Designing a minibinder against an Alcaligenaceae helix-turn-helix protein

A tryptophan on one of the target's helices was the landmark of this binding site. Beside it ran a proline-rich loop carrying a tyrosine and an aspartate, and arginines and lysines lay further along the surface. The target was a helix-turn-helix protein from Alcaligenaceae, possibly a single domain of it, and the binder was a three-helix design of 79 residues. Every structure and every effect on binding described here was computed, and none was measured.

Target sequence: MREPFDFSGLRAKQEWLILYMGWRPGQKYPDGSPWPQPSKPTVRKLIERGLMEAVEVKQNSGRFLLTVTEYRVPLHVHAAFCLTCGPDEDGATHA

Starting binder sequence: SLSKKEKKEYRKQGRKKRRIFRKIGKYEKKLNEIEENASKMSPKELERKINKTDKKLDKLYKKAFKIEKHYPMEYLLAQ

Co-folded model of the target and the binder:
């Protein structure tokens, strides 16, 4: 880790995004349920803190070049957030 | 392994989670609408509407987390 991450004040909606490492169009939960698109206010806090990126991806479907937005949480942000889930784990089981 | 009765309960909880996600989508869409209309509101009214909606989203996500913890779909699919 090169920089400390600020996970303070996140709501469950943002925690969910970090745990599932972002969102893309057509993404589904493990049970096949459609994942609803997060709102701009929901993603803004994560993007402003550098916890998530909005990435434009071009898709060629054979008729048009489509631009879609994906939200990506870097692996090291995801891993750092998971480590905060056990406040004593680093002190008790540092490996 | 899960019994037939347990598998039925996992599927029932999965249906509950899908309904919760549908409501989550509704409120995320509402947050977009509130922000699009932000220039038409006082800062106090804007904050109130955002906080009210976020409180509903928190409850919905926490319910979804609880279902995922007690009835993980990956365990059902491994059967």
């Amino acid at each position: 880790m090169r920089e400390p991450f600020d996970f303070s004040g996140l709501r469950a909606k943002q925690e969910w995004l970090i745990l599932y490492m972002g969102w893309r169009p057509g993404q589904k939960y493990p049970d096949g349920s459609p994942w609803p698109q997060p709102s701009k206010p929901t993603v803004r806090k994560l993007i402003e803190r550098g916890l998530m990126e909005a990435v434009e991806v071009k898709q060629n479907s054979g008729r048009f070049l489509l631009t879609v937005t994906e939200y990506r949480v870097p692996l090291h942000v995801h891993a750092a957030f998971c480590l905060t889930c056990g406040p004593d784990e680093d002190g008790a089981t540092h490996a | 392994s899960l019994s037939k009765k347990e598998k039925k309960e996992y599927r029932k909880q999965g249906r509950k989670k899908r309904r919760i996600f549908r409501k989550i989508g509704k409120y995320e869409k509402k947050l977009n609408e509130i922000e699009e209309n932000a220039s038409k509101m006082s800062p106090k009214e804007l904050e109130r509407k955002i906080n009210k909606t976020d409180k509903k989203l928190d409850k919905l996500y926490k319910k979804a987390f609880k279902i995922e913890k007690h009835y993980p779909m990956e365990y059902l699919l491994a059967q």

In the starting model, the binder's first helix followed the target's loop from Y29 to S39 and reached on to R44. Its second helix covered the target's A12, K13 and landmark W16, and offered aspartates to the target's R11. Each mutant was made from the running best, initially this design, and compared with it. Substitutions always refer to the binder.

The first mutant was F21Y, in the first helix, where the phenylalanine had rested against the target's W16 and Y29. It came out far behind in the prediction. The mutant could not be placed on the target with confidence, so there were no new contacts to read. Tyrosine adds only a hydroxyl, which suggests that this nook had no room for a longer ring or no partner for a polar tip.

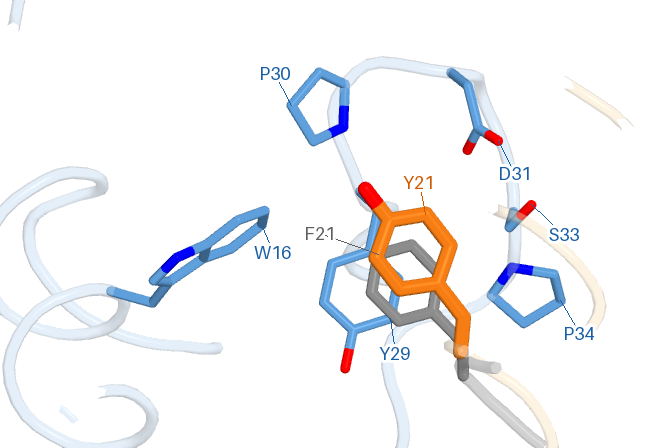
F21Y near the target's W16, Y29 and P30, with the old side chain in gray, the new one in orange and target residues in blue. Only one of the repeated predictions is pictured each time, with dashes for its possible hydrogen bonds; the discussion ignores those that don't recur across predictions.

E35D shortened an acidic side chain in the first helix that had lain against the target's P41 and formed a salt bridge with its R44. The prediction put this mutant ahead, and it became the running best. The aspartate kept both interactions, so the contacts alone did not explain the gain. A shorter side chain may have held the same charge pair while giving up less freedom of movement.

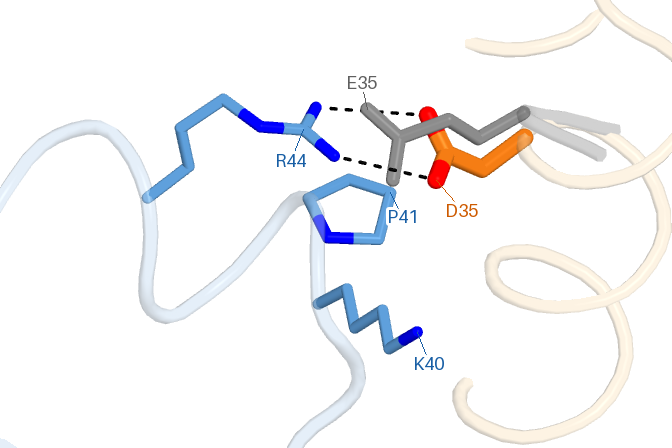
E35D beside the target's K40, P41 and R44.

F21I and L31D were combined in the first helix. The binder's F21 had been touching the target's W16, Y29 and P36, while its L31 only grazed the target's K13, S39, P41 and T42. This pair fell far behind in the prediction, and no reliable binding arrangement emerged. Isoleucine branches close to the backbone and may have fitted poorly, or aspartate may have brought charge into a sheltered spot. The two effects could not be separated.

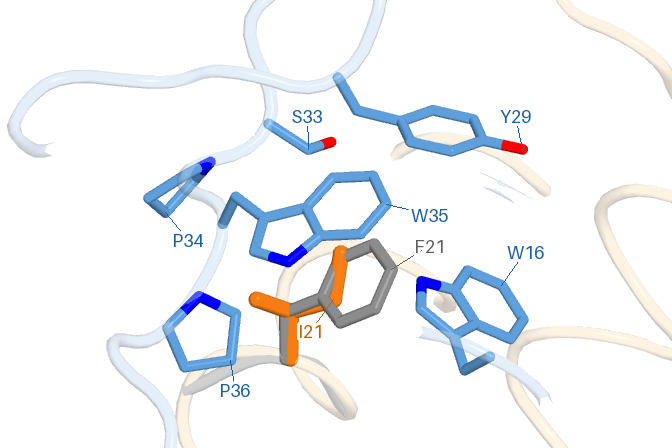
F21I, with the mutant laid onto the earlier design's pose, near the target's W16, Y29, W35 and P36.

Y61F removed the hydroxyl from a second-helix tyrosine that lay across the target's A12, K13 and W16. The mutant came out about level in the prediction, and the running best stayed as it was. Phenylalanine covered the same residues, so the ring probably did the work here and the hydroxyl added little.

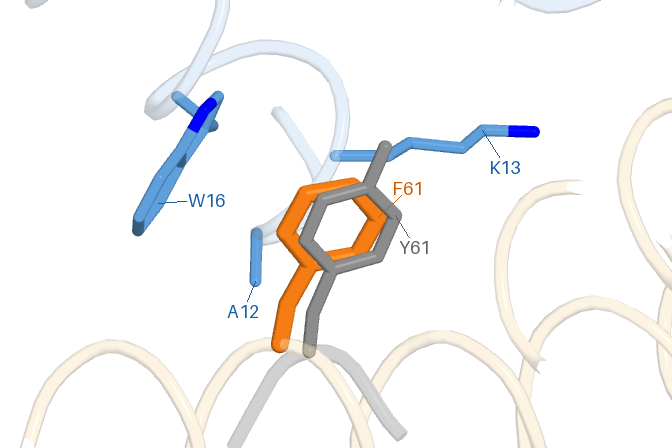
Y61F against the target's A12, K13 and W16.

L31F put an aromatic ring in place of the leucine that brushed the target's K13, S39, P41 and T42. In the prediction it finished far behind, without a trustworthy model of the complex. Light contact evidently did not mean spare room. The larger, rigid side chain may have crowded the target or disturbed the fit between the binder's own helices.

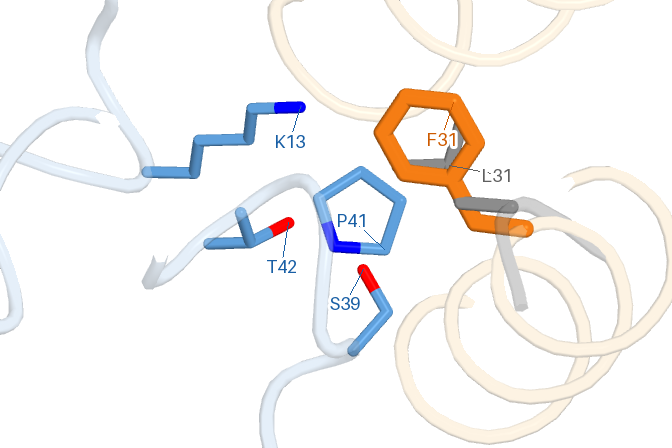
L31F near the target's K13, S39, P41 and T42.

D54E and K69Y both altered the second helix. The binder's D54 had sat against the target's R11 and formed salt bridges with R11 and K13, whereas its K69 had no lasting contact with the target. The mutant came out far behind in the prediction, and its position on the target was uncertain. Lengthening the acid could have spoiled the geometry of the salt bridges, but the new tyrosine could also have been responsible.

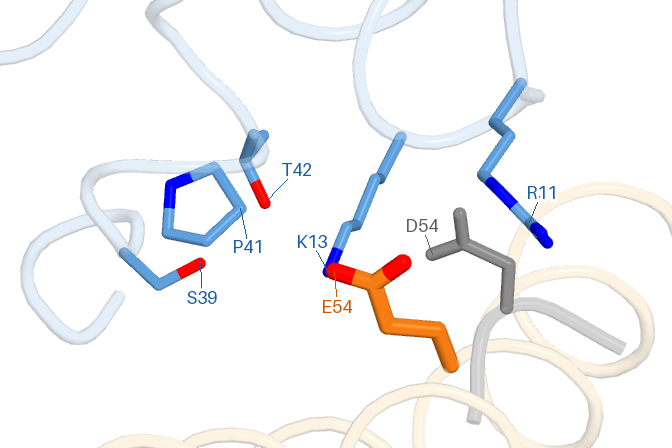
D54E near the target's R11, K13 and T42.

K17M replaced a first-helix lysine that had leaned on the target's Y29 and paired with its D31. This mutant moved ahead in the prediction and took over as the running best. Methionine kept the contact with Y29 and gave up the salt bridge. Elsewhere, the binder's F21 reached the target's W35, and its M73 traded the target's D31 for Y20. An exposed salt bridge is often worth little because water competes for both charges, and a flexible nonpolar chain probably suited the tyrosine ring better.

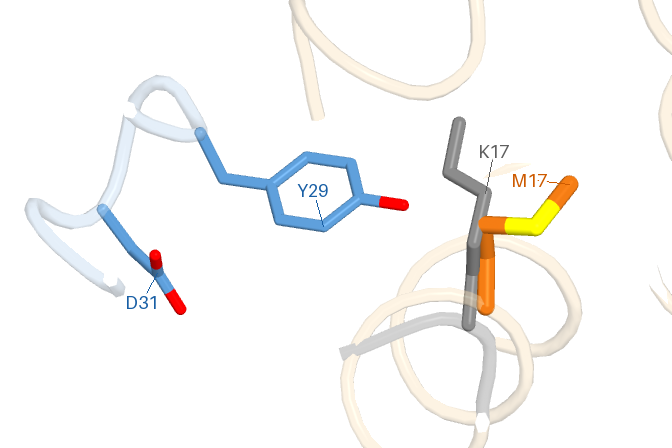
K17M beside the target's Y29 and D31.

F21L and K69R came next. The binder's F21 was by then nestled among the target's W16, Y29, W35 and P36, and its K69 still made no regular contact. Together the substitutions came out ahead in the prediction, and both joined E35D and K17M in the running best.

The leucine kept Y29, W35 and P36 but no longer touched W16, and the arginine just skimmed the target's E89 and D90. The binder's E68 gained contact with the target's Y29 and its E74 with P30, while its M73 left the target's Y20. A smaller hydrophobic residue may have let the loop settle closer, and arginine may have felt the nearby acids, but neither substitution could be credited separately.

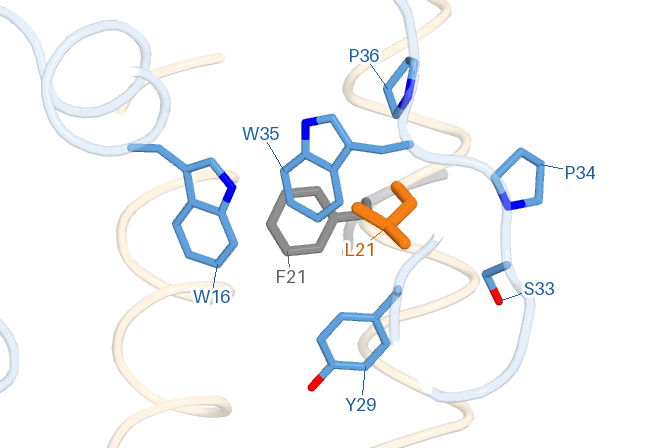
F21L among the target's W16, Y29, W35 and P36.

A64L was paired with Y71R. The second-helix alanine had touched the target's W16, and the tyrosine, in the loop following that helix, had not consistently reached the target. The prediction placed this mutant behind. Leucine still met W16 and arginine found no stable partner, while the binder's L21 lost the target's W35 and its M73 lost Y29 and P30. The hold on the target's loop seemed to have loosened, though this mutant did not show which substitution caused it.

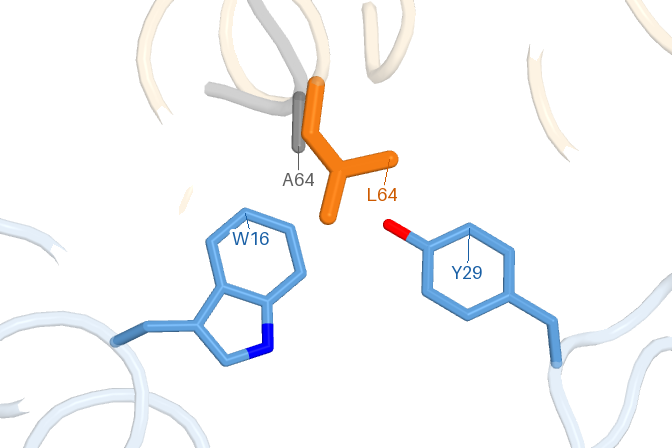
A64L near the target's W16 and Y29.

Another mutant joined D58Q to Y71R. The binder's D58, in the second helix, had formed a salt bridge with the target's R11, while its Y71 had stood clear of the interface. It ended far behind in the prediction. The binder sat on the target in a different way, and neither new residue held a contact. Losing the charge opposite R11 was a plausible cause, although two things had changed at once.

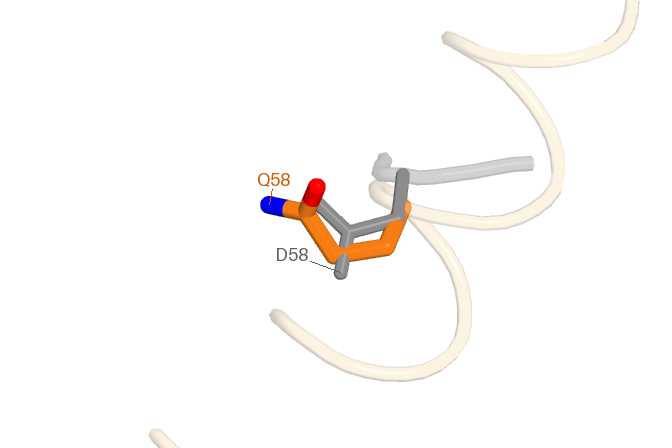
D58Q, with the earlier binder laid onto the mutant's pose and no target residue near enough to draw.

A64L was then made alone, enlarging the small side chain that faced the target's W16. It came out behind in the prediction. The leucine touched W16, as did the binder's M73, but the binder's L21 lost the target's W35, and its E68 lost both its hydrogen bond and its close fit with the target's Y29. The extra bulk probably acted as a wedge, whereas alanine let the helix approach the tryptophan closely.

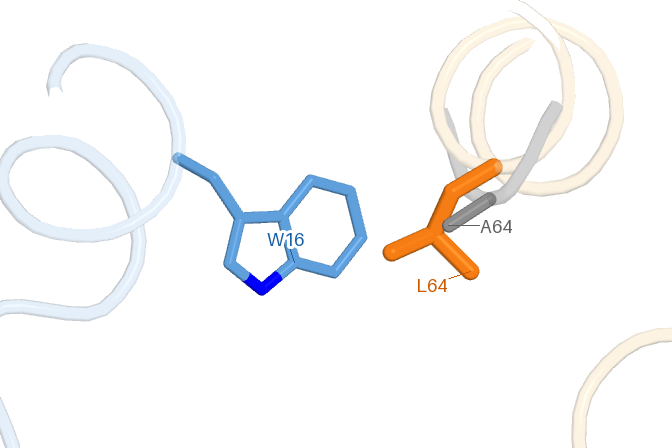
A64L facing the target's W16.

D58Q and E68N neutralized two acids in the second helix. The binder's D58 had paired with the target's R11, and its E68 had lain along the target's W16 and Y29 while hydrogen bonding to Y20 and Y29. This combination trailed far behind in the prediction.

The binder shifted, leaving glutamine against R11 without a salt bridge and asparagine only just reaching W16 and Y20. The binder's M73 picked up the target's W16, but its M17 lost Y29, its L21 lost W35 and its R18 lost a salt bridge to the target's D31. Anchors at separate points along the helix seemed to have weakened together.

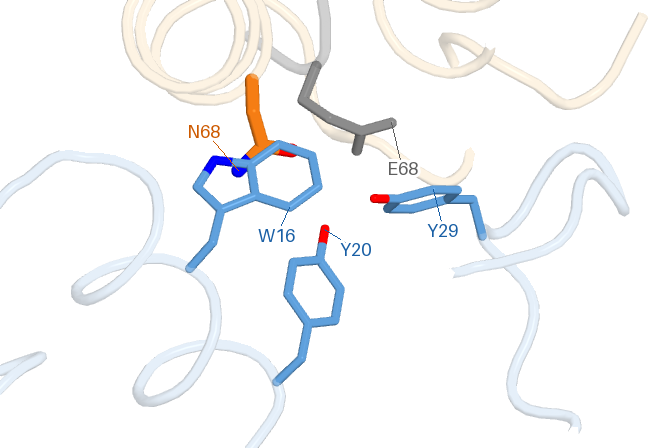
E68N near the target's W16, Y20 and Y29.

D58Q by itself swapped the aspartate paired with the target's R11 for a neutral amide. The prediction left it far behind. The binder adopted a different placement, in which the glutamine had no persistent partner. This substitution was thus sufficient for a loss as large in kind as those of both double mutants containing it. The salt bridge to R11 probably helped fix where the second helix sat.

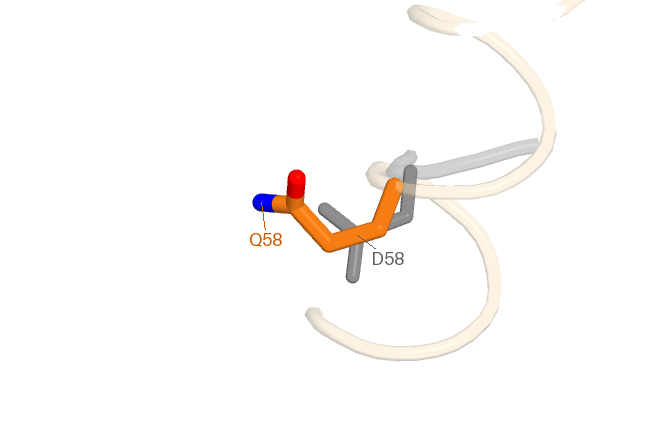
D58Q as a single substitution, with the earlier binder laid onto the mutant's pose and no target residue within drawing range.

Y71R was also made alone, at the loop position where tyrosine had kept no contact with the target. This mutant came out behind in the prediction. The arginine did reach the target's Y29, lying against it and forming a hydrogen bond. However, the binder's M73 lost the target's Y29 and P30, and its E74 lost P30. The new interaction appeared to come at the expense of a more useful fit by the third helix.

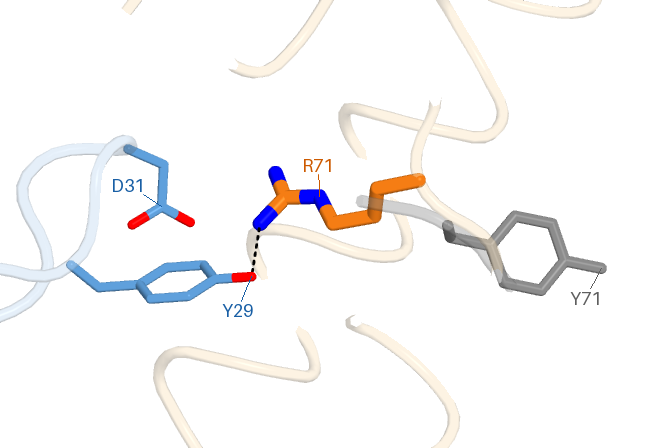
Y71R near the target's Y29 and D31.

L21F and N32H restored the original phenylalanine and changed a residue further down the first helix. The binder's L21 had fitted against the target's Y29, W35 and P36, and its N32 had touched the target's S39 and hydrogen bonded to the backbone of K40. The mutant dropped far behind in the prediction, with no dependable model of the bound state. Because phenylalanine had been accommodated in earlier designs, suspicion fell on histidine, whose ring might not reproduce the backbone hydrogen bond. It was not tested alone.

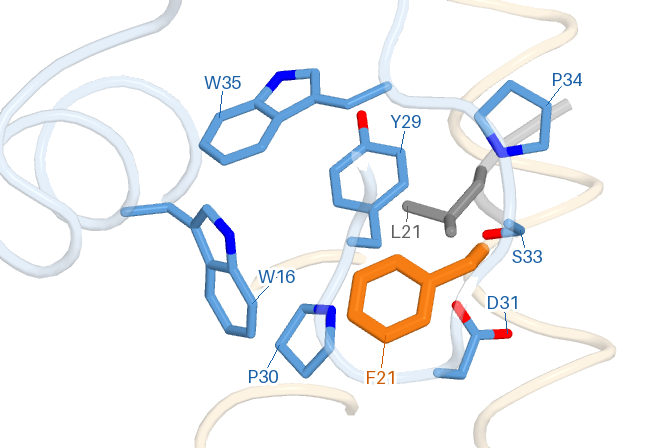
L21F near the target's W16, Y29, P30 and W35.

E68T shortened the glutamate that spanned the target's W16 and Y29 and hydrogen bonded to its Y20 and Y29. In the prediction this mutant fell behind. Threonine retained only W16. The binder's M17 lost the target's Y29, and its M73 and E74 lost P30, although M73 gained the target's Y20 and the binder's L77 gained Y29. Like asparagine, threonine was probably too short to reach the tyrosine hydroxyls, and it also lacked the charge.

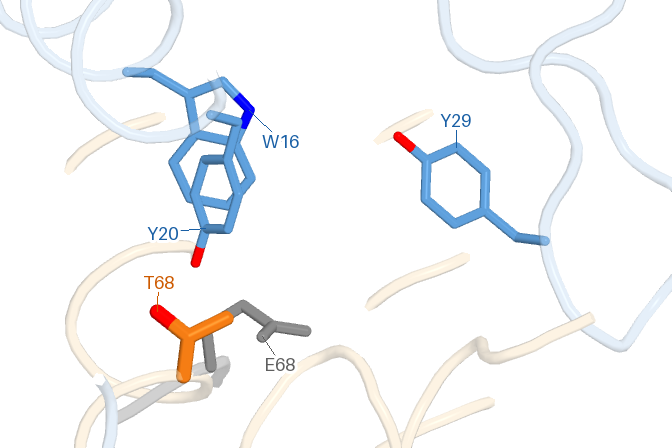
E68T beside the target's W16, Y20 and Y29.

I24V trimmed a first-helix isoleucine that rested on the target's P36. The prediction showed essentially no change, and the substitution was not carried forward. Valine still touched the proline, which suggested that either branched hydrophobic side chain could cover this small patch.

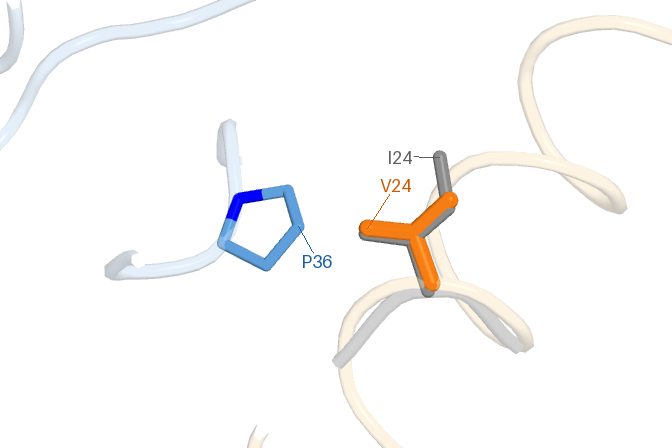
I24V against the target's P36.

K62E reversed the charge of a second-helix lysine that had no sustained contact with the target. It came out behind in the prediction. The glutamate made no contact either. The binder's R18 moved against the target's D31 and its M73 against Y20, while its L21 lost the target's W35 and its E68 came away from Y29, hydrogen bond included. Nothing at position 62 itself explained this, though the charge reversal may have acted through the binder's own structure.

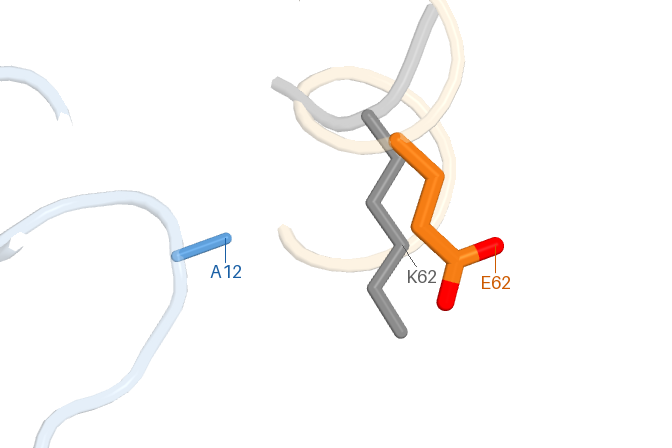
K62E near the target's A12.

D35E and A64L were combined, returning the original glutamate to the position that touched the target's P41 and paired with its R44, and enlarging the alanine opposite its W16. The prediction ranked this mutant behind. Both new residues kept their predecessors' contacts, and the binder's M73 gained the target's Y20. As with A64L alone, the binder's L21 lost the target's W35 and its E68 lost its grip on Y29. The leucine could account for that pattern, so any added cost of the glutamate was unclear.

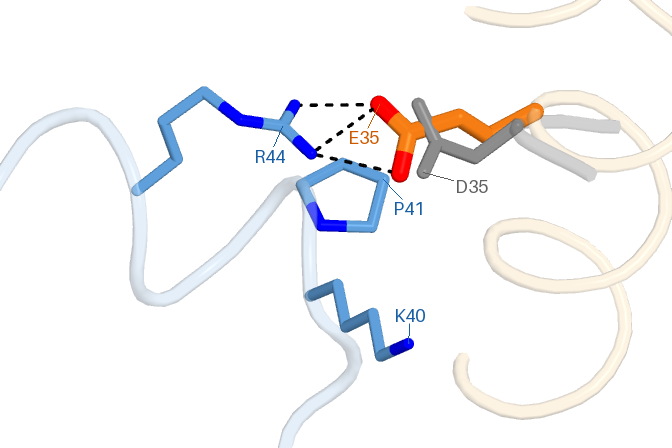
D35E beside the target's K40, P41 and R44.

The best design overall carried K17M, F21L, E35D and K69R. It came out far ahead of the starting design in the prediction, and its interface was modelled with confidence.

Final binder sequence: SLSKKEKKEYRKQGRKMRRILRKIGKYEKKLNEIDENASKMSPKELERKINKTDKKLDKLYKKAFKIERHYPMEYLLAQ

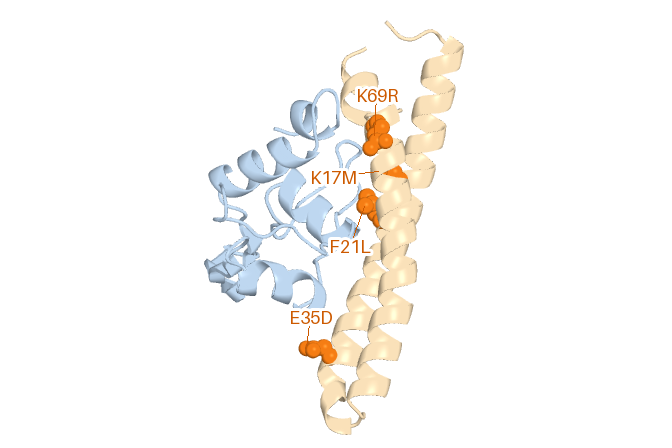
The final complex, with the target in pale blue, the binder in pale orange and the side chains that differ from the start as orange spheres.

The predictions favored nonpolar side chains of moderate size against the target's loop: methionine at binder position 17 on Y29, leucine at 21 among Y29, W35 and P36 (a gain seen only together with K69R), and isoleucine or valine at 24 on P36. Around the target's W16, they favored an aromatic ring at binder position 61, a small alanine at 64 and a glutamate at 68 long enough to reach the target's Y20 and Y29. The binder's F65 also covered W16, and its M73, E74 and L77 met the target's P30, though these were never varied.

Opposite the target's basic residues, the predictions favored aspartates, at binder position 58 for R11 and at 35 for R44. The binder's D54 and N32 were changed only in double mutants and its E28 not at all, but their modelled interactions with the target's R11, K13 and the stretch from P38 to T42 argued for keeping them. The changes to avoid, in the predictions, were removing the charge at 58, putting tyrosine at 21, adding bulk at 31 or 64, and shortening 68. Positions away from the interface were not free either, since K62E and Y71R each weakened predicted binding and loosened the hold on the target's loop.